Reshaping a minibinder for a ribonucleotide reductase activating protein

The target is the anaerobic ribonucleoside-triphosphate reductase-activating protein from Bacillota, or possibly one domain of it.

Target sequence: MNNNLLKVAGIIETSVNDGPGIRTVLFFQGCSINCKYCHNESIWNTEQSKNYTIKNLFLFINKKCINKKLTLSGGEPLDQYSNLIEFIKLIYKHNYDICLYTGYELDKVPQDILKYLTYLKTGPFIEKLKDSTLPFIGSKNQNFYKVIKGGGKICMREI

Starting binder, 63 residues: NNLSKKERKKAEKKLDYNKGLLEKLKVYRRKAKKAGSKEDYDLAAMLIKKYKRIIKGLKKKLQ

Predicted starting complex, target first:
Amino acid sequence: MNNNLLKVAGIIETSVNDGPGIRTVLFFQGCSINCKYCHNESIWNTEQSKNYTIKNLFLFINKKCINKKLTLSGGEPLDQYSNLIEFIKLIYKHNYDICLYTGYELDKVPQDILKYLTYLKTGPFIEKLKDSTLPFIGSKNQNFYKVIKGGGKICMREI
Amino acid sequence: NNLSKKERKKAEKKLDYNKGLLEKLKVYRRKAKKAGSKEDYDLAAMLIKKYKRIIKGLKKKLQ
């Protein structure tokens, strides 16, 4: 059991293109679908590429993400779900606004994670369906949701 | 300058990226002022100052 490690590929401390507002973007290791940043690693802070314990990743992010708005992206964050969910719980407890980018469709996203998210982007990037005019998504097949919580219920509003 | 071709290309990409980010931060600051959000305005102003310094360093490196 490889406990408590999250494999990080890099970080963008300041982005205006990866979810609503000014956000820090954390990229997880693993080949997947967000070609926007995978093909141009020169803009990542590669000195931050390493494996972190959940606690050490929190300490690192808390120093870098001064407005507590964090986007989780990279390869596929959900491929590291067992440690990712514990990290998400920790930053949620510290009042982070959390946006998750995943290549999985909504029906394959673990339901337990949704209560900790503010925003969710689902679906793989498909070059044939590329549309650079769409906010927050790269191809028409992707969906961007605001997570709405109330009355013991979680609803997804597409935006 | 003493940069390899690969290092120069990497620095040029960083410069272009940060120039674009700076312009978007200026737009964000203006929107924050119109919205009356001092917190967002101050954050954008601080980040604009930071990225101006980063851009200046990259330009010097590429001379």

The site is mostly loops, which carry target residues E13, T14, V16, N17, G21, I22, N40, I66 and N67. Strands add I12 and K69, and a helix adds E41 and S42. The binder faces this surface with two helices.

Every structure and binding effect here is computed, not measured. Each step makes replacements in the binder and is compared with the template, the best design up to that point.

1. Do K13R and Y28F together raise binding? In the first helix, K13 grazes target N40, S42 and I43, while Y28 rests on target G21 and I22. Prediction: they do, and both enter the template. R13 only brushes target S42, and F28 keeps the tyrosine's contacts. Shedding a hydroxyl may suit this nonpolar patch, though either replacement could be responsible.

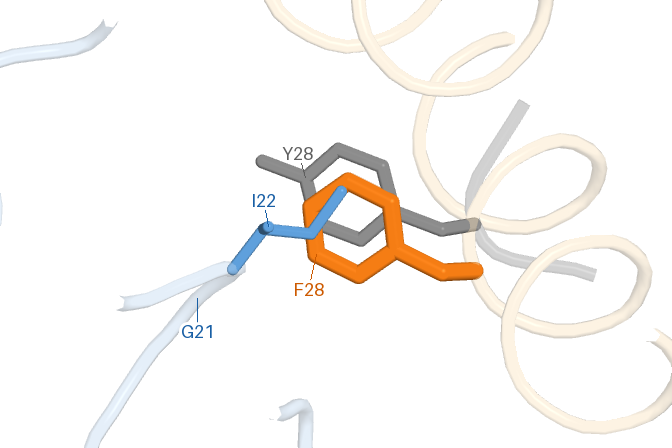
Y28F beside target G21 and I22, with the old side chain in gray, the new one in orange and target residues in blue. Dashes in these pictures mark polar contacts in a single prediction; the discussion ignores those that don't recur across predictions.

2. What does K10R do to binding? K10, early in the first helix, lightly touches target S42. Prediction: binding is essentially unchanged, and K10 stays. Arginine packs against that serine, but exchanging long, positive side chains at the rim probably matters little.

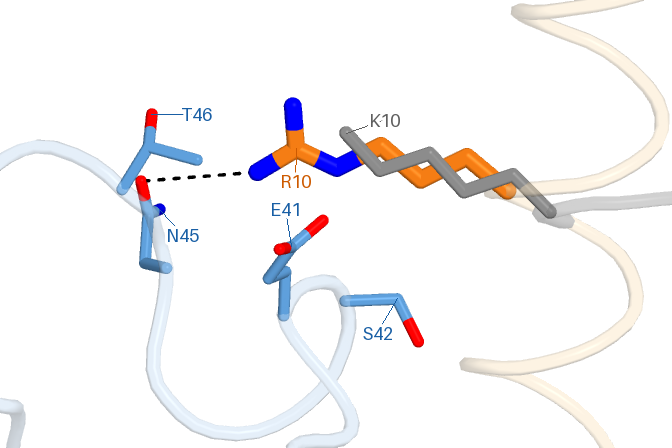
K10R with target E41, S42, N45 and T46.

3. Does the variant with R13Q and F28G retain less affinity than the template? R13 brushes target S42, and F28 covers target G21 and I22. Prediction: yes, far less, so neither is kept. Q13 hydrogen-bonds to target S42, but G28 has no lasting contact. Glycine removes the ring and tends to weaken helices, which likely outweighs the new bond.

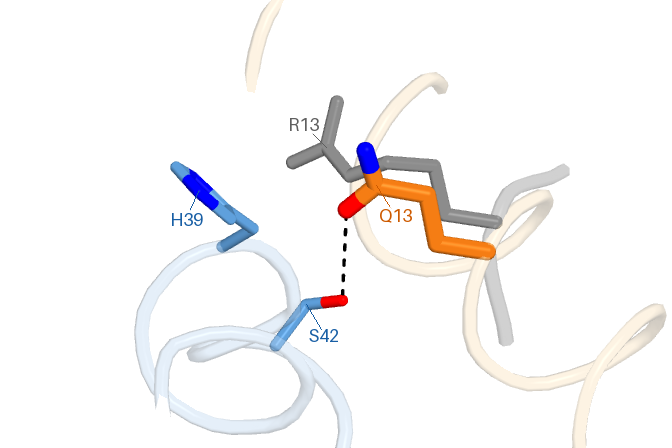
R13Q with target H39 and S42.

4. Do K14L and V27K tend to improve or spoil binding? Both lie in the first helix, where K14 skims target S42 and V27 has no steady partner. Prediction: they seem to do neither, and the template stands. L14 just reaches target I43, and K27 engages nothing. Both positions appear peripheral.

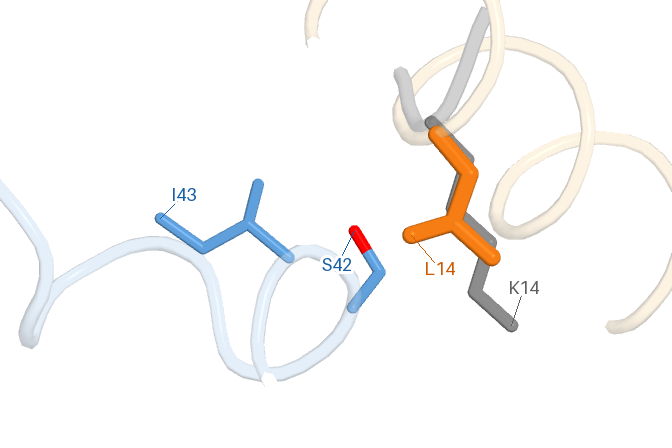
K14L with target S42 and I43.

5. Does K50H raise binding? K50, in the second helix, forms a salt bridge with target E13. Prediction: it doesn't; binding is flat, and K50 remains. The shorter, mostly neutral histidine loses the bridge. That pairing may be worth little because water competes for both charges.

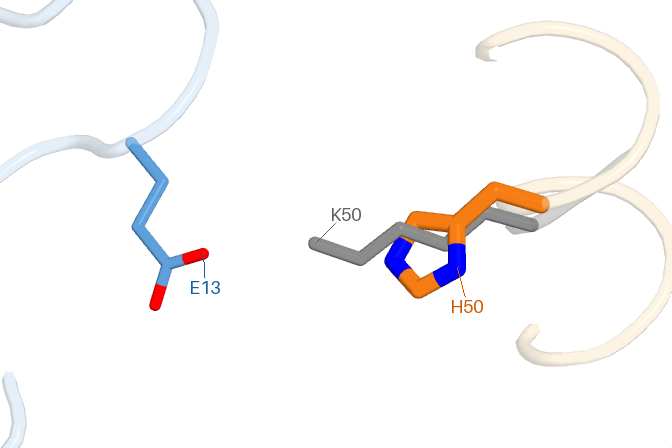
K50H with target E13.

6. How does binding respond to K10R, K14L and Y51E? The lysines graze target S42, while Y51, in the second helix, packs on target T14 and hydrogen-bonds to it. Prediction: binding is severely impaired, and the set is dropped. R10 bonds to the backbone of target S42 and W44, and L14 meets target I43, but E51 loses hold of T14. K10R and K14L looked neutral earlier, so suspicion falls on Y51E, which trades a ring for a negative charge near target E13.

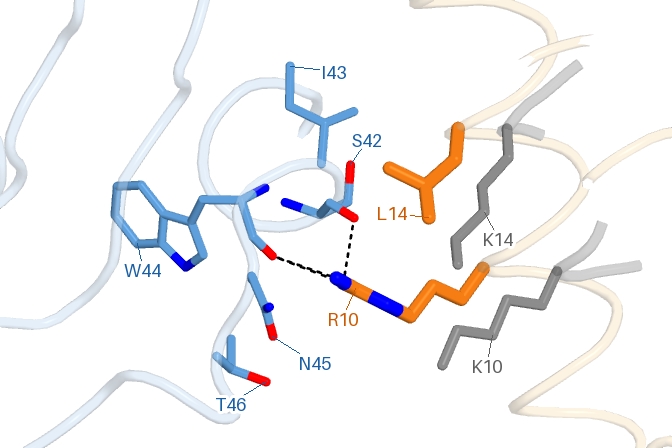
K10R and K14L with target S42, I43, W44, N45 and T46.

7. Is affinity lower with K14H, L43V and A44T? K14 skims target S42. In the second helix, L43 lies against target I22, I66 and N67, and A44 just reaches I22. Prediction: yes, it is lower, and the template is unchanged. H14 still skims the serine. T44 now presses on target I22, while binder V43 and L47 lose it. The larger residue at 44 may displace its neighbors, although the replacements cannot be separated here.

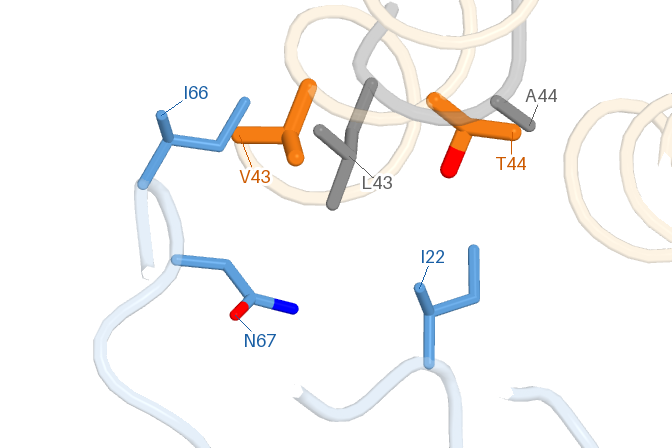
L43V and A44T with target I22, I66 and N67.

8. Do Y17M, L25G and Y51F help or harm binding? Y17 and L25 sit in the first helix, the former against target I43 and the latter against target T14 and I22. Y51 hydrogen-bonds to T14. Prediction: they harm it greatly and are discarded. The variant cannot be placed reliably on the target. Losing a ring, a packing leucine and a bonding hydroxyl at once could each contribute.

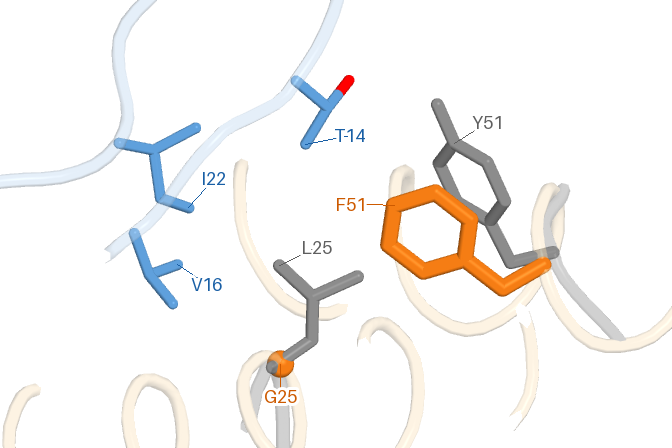
L25G and Y51F laid onto the earlier design's pose, with target T14, V16 and I22.

9. Does K24Q strengthen binding? K24, in the first helix, lies along target V16 and N17. Prediction: it does, and Q24 joins the template. Glutamine keeps the V16 contact and hydrogen-bonds to N17. A neutral amide plausibly suits a valine and an asparagine better than a charge does. The starting design's lysine also bonded to N17, so the bond may not be the whole explanation.

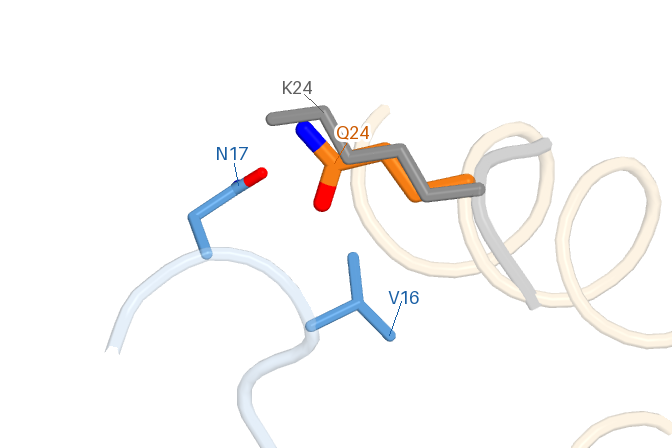
K24Q with target V16 and N17.

10. What is the effect of A44I? The small A44 makes only glancing contact with target I22. Prediction: binding is impaired, so alanine stays. I44 packs on target I22, but binder L43 and L47 both lose that residue. As with threonine in step 7, added bulk seems to gain its own contact at its neighbors' expense.

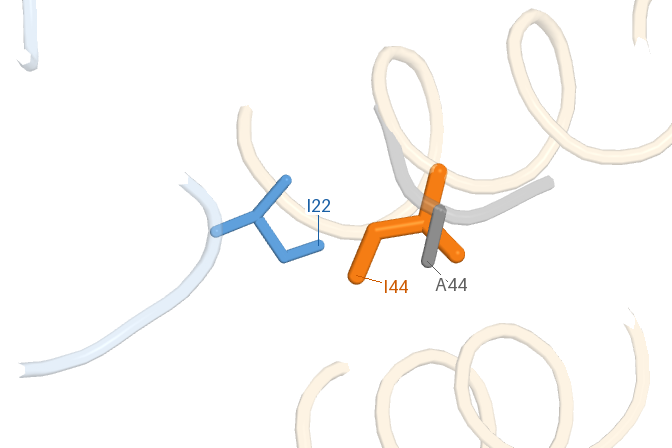
A44I with target I22.

11. Do Q24N, F28M and Y51S leave the binder with less affinity? Q24 touches target V16 and bonds to N17, F28 covers target G21 and I22, and Y51 holds target T14. Prediction: yes, much less, and none is adopted. M28 keeps the patch and adds V16, but N24 misses its hydrogen bond and S51 loses T14. Asparagine and serine are probably too short to reach those partners.

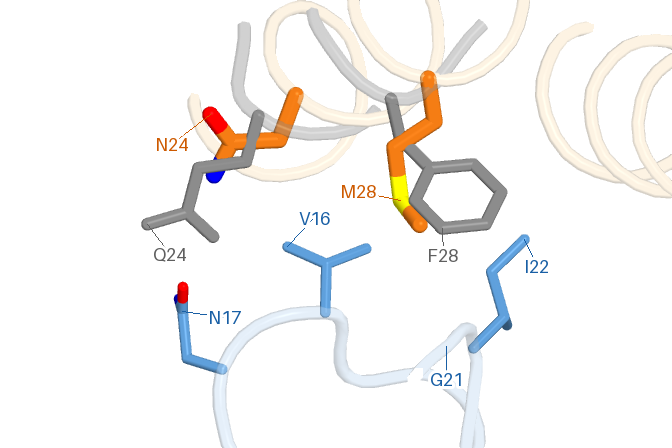
F28M and Q24N with target V16, N17, G21 and I22.

12. Is N1S likely to improve or spoil binding? N1 sits in the binder's opening loop, with no stable target contact. Prediction: apparently neither, and N1 is retained. Serine makes no contact either, as one might expect so far from the site.

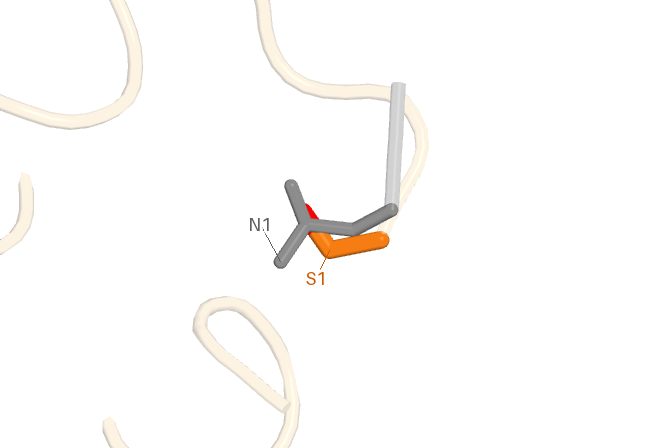
N1S, with no target residue near enough to draw.

13. Do Y17R, K50Q and Y51L increase binding? Y17 rests on target I43, K50 pairs with target E13, and Y51 bonds to target T14. Prediction: they don't; they lower it sharply and are set aside. No dependable binding arrangement emerges. Because the salt bridge was dispensable in step 5, losing the tyrosines is the likelier cause.

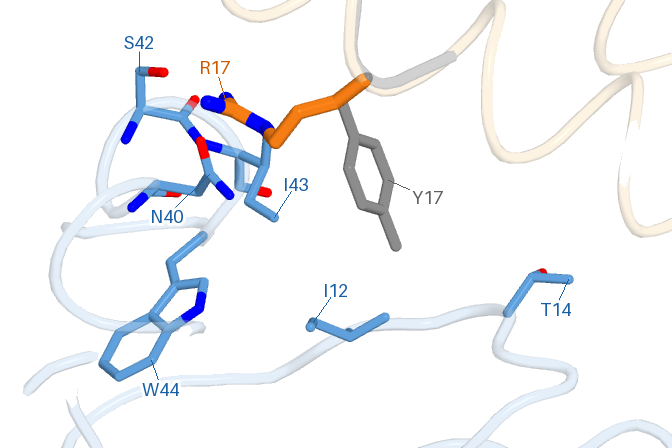
Y17R laid onto the earlier design's pose, with target I12, T14, N40, S42, I43 and W44.

14. How does binding fare with L21N, F28L and L43T? L21, in the first helix, leans on target T14. F28 covers target G21 and I22, and L43 meets target I22, I66 and N67. Prediction: binding is heavily impaired, and the template holds. The variant's position is uncertain, but making two leucines polar and swapping out a ring probably strips away too much nonpolar surface.

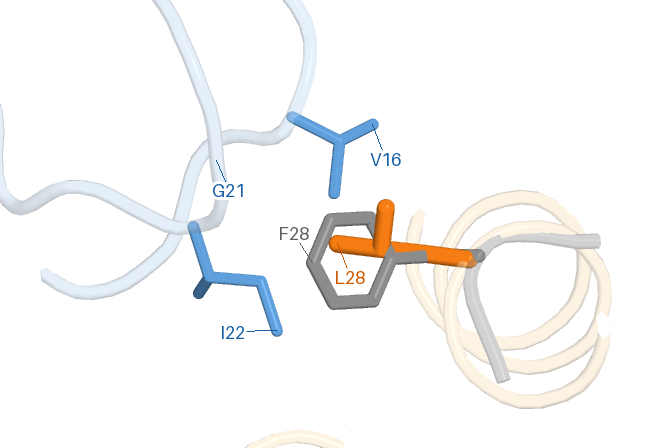
F28L with target V16, G21 and I22.

15. Does a variant with K10N, L43I and M46K hold less affinity? In this template K10 packs on target S42, and L43 on target I22, I66 and N67. M46, in the second helix, brushes I66. Prediction: no, it holds more, and all three are carried forward. N10 lets go of the target, and binder I43 keeps I66 and N67. Both K46 and L47 now pack on target I66, the lysine presumably through its hydrocarbon stem. Better coverage of I66 may explain the gain, but no single replacement can be credited.

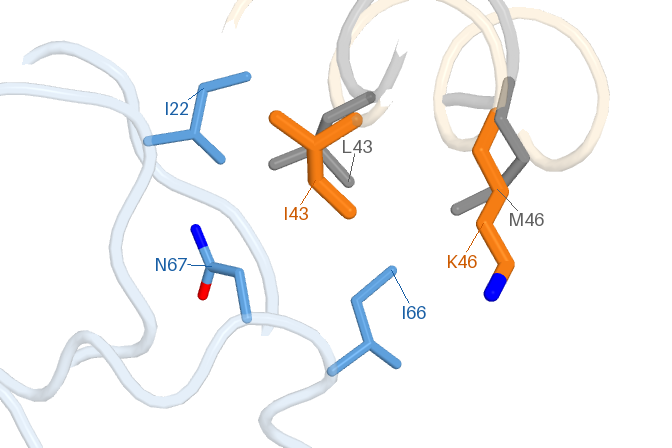
L43I and M46K with target I22, I66 and N67.

16. Do E12I, F28P and A44E benefit or damage binding? E12, in the first helix, has no steady partner. F28 now spans target V16, G21 and I22, and A44 grazes I22. Prediction: they damage it badly and are left behind. The model finds no convincing placement. Proline disrupts helices, and glutamate brings bulk and charge beside target I22, so either could account for the loss.

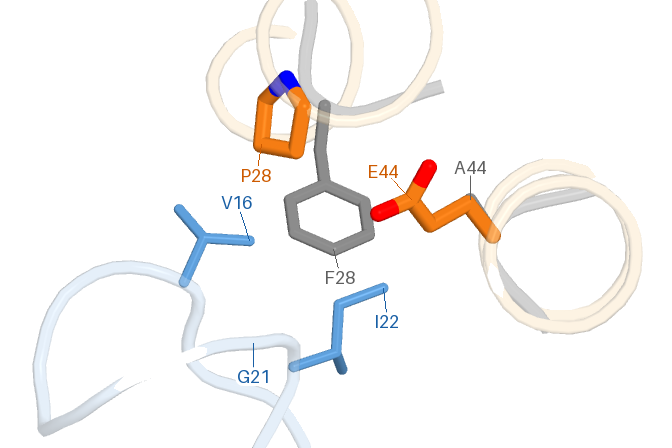
F28P and A44E laid onto the earlier design's pose, with target V16, G21 and I22.

17. Does K14L alone raise binding? In the current template, K14 has no lasting contact with the target. Prediction: it doesn't; binding stays level, and lysine is kept. Leucine finds no partner either, which supports the view that this position is peripheral.

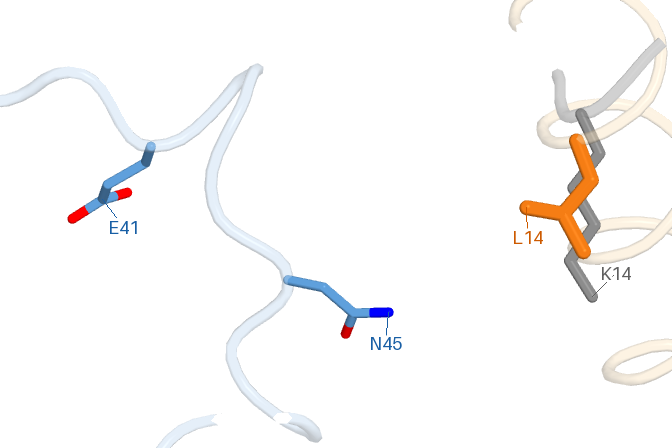
K14L with target E41 and N45.

18. What happens to binding with I43K? Binder I43 packs against target I66 and N67. Prediction: binding is greatly impaired, so isoleucine remains. This one replacement leaves the binder without a reliable position. A charged tip is probably costly beside target I66, and flexible lysine may not reproduce isoleucine's compact fit.

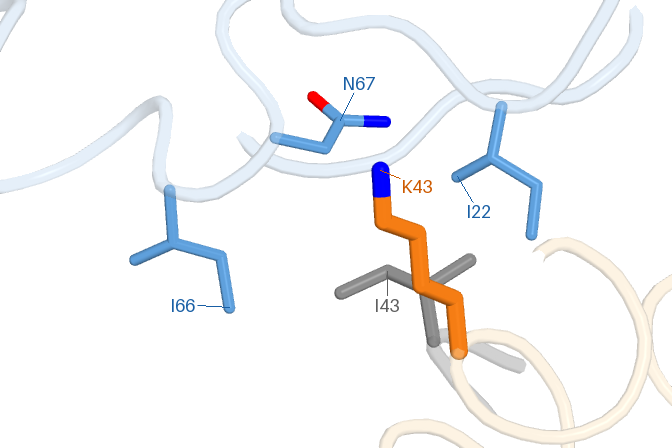
I43K with target I22, I66 and N67.

19. Do L21M and A44M reduce affinity relative to the template? L21 leans on target T14, and A44 lightly touches target I22. Prediction: yes, by a wide margin, and neither is kept. There is no trustworthy complex to inspect. Crowding at 44 would fit the earlier steps, though L21M may share the blame.

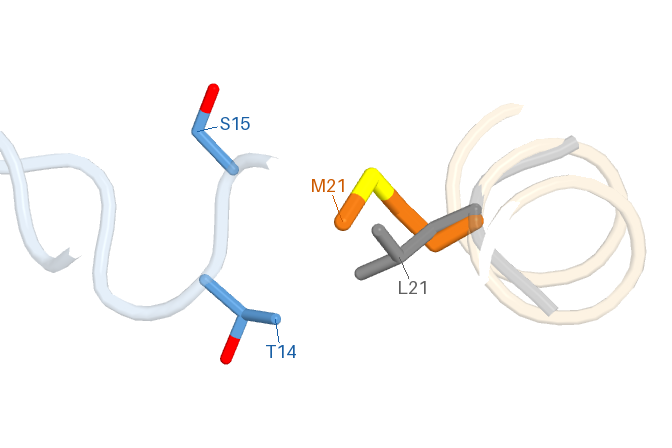
L21M laid onto the earlier design's pose, with target T14 and S15.

The best design overall comes from step 15 and carries K10N, K13R, K24Q, Y28F, L43I and M46K. It is predicted to bind far better than the starting design, with a confidently modelled interface.

Final sequence: NNLSKKERKNAERKLDYNKGLLEQLKVFRRKAKKAGSKEDYDIAAKLIKKYKRIIKGLKKKLQ

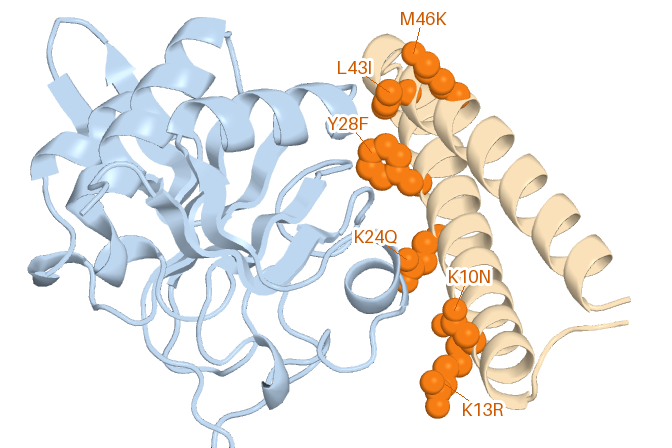
The final complex, with the target in pale blue, the binder in pale orange and side chains that differ from the start as orange spheres.

What does this target want from a binder? The predictions favor nonpolar packing across its loops: binder L21 and L25 on target T14, F28 over target V16, G21 and I22, and L47 between target I22 and I66. Position 43 favors a branched hydrophobic residue against target I66 and N67, with K46 lying alongside on I66.

They also favor tyrosine at 51, packing and hydrogen-bonding at target T14. Every variant lacking it fares far worse, though each carries other replacements too, and the same holds for variants that give up the ring at 17 or 28. In the final model, Y17 bonds to target N40 and R13 packs on target E41. Glutamine is preferred to lysine at 24, where the final model keeps its contact with target V16 but not its bond to N17.

Salt bridges join binder K50 to target E13 and binder D40 to target K69, but the first looks optional and the second is untested. Binder positions 1, 10 and 14 appear tolerant. The predictions argue against a charge at 43, anything larger than alanine at 44, and glycine or proline where the first helix meets the target.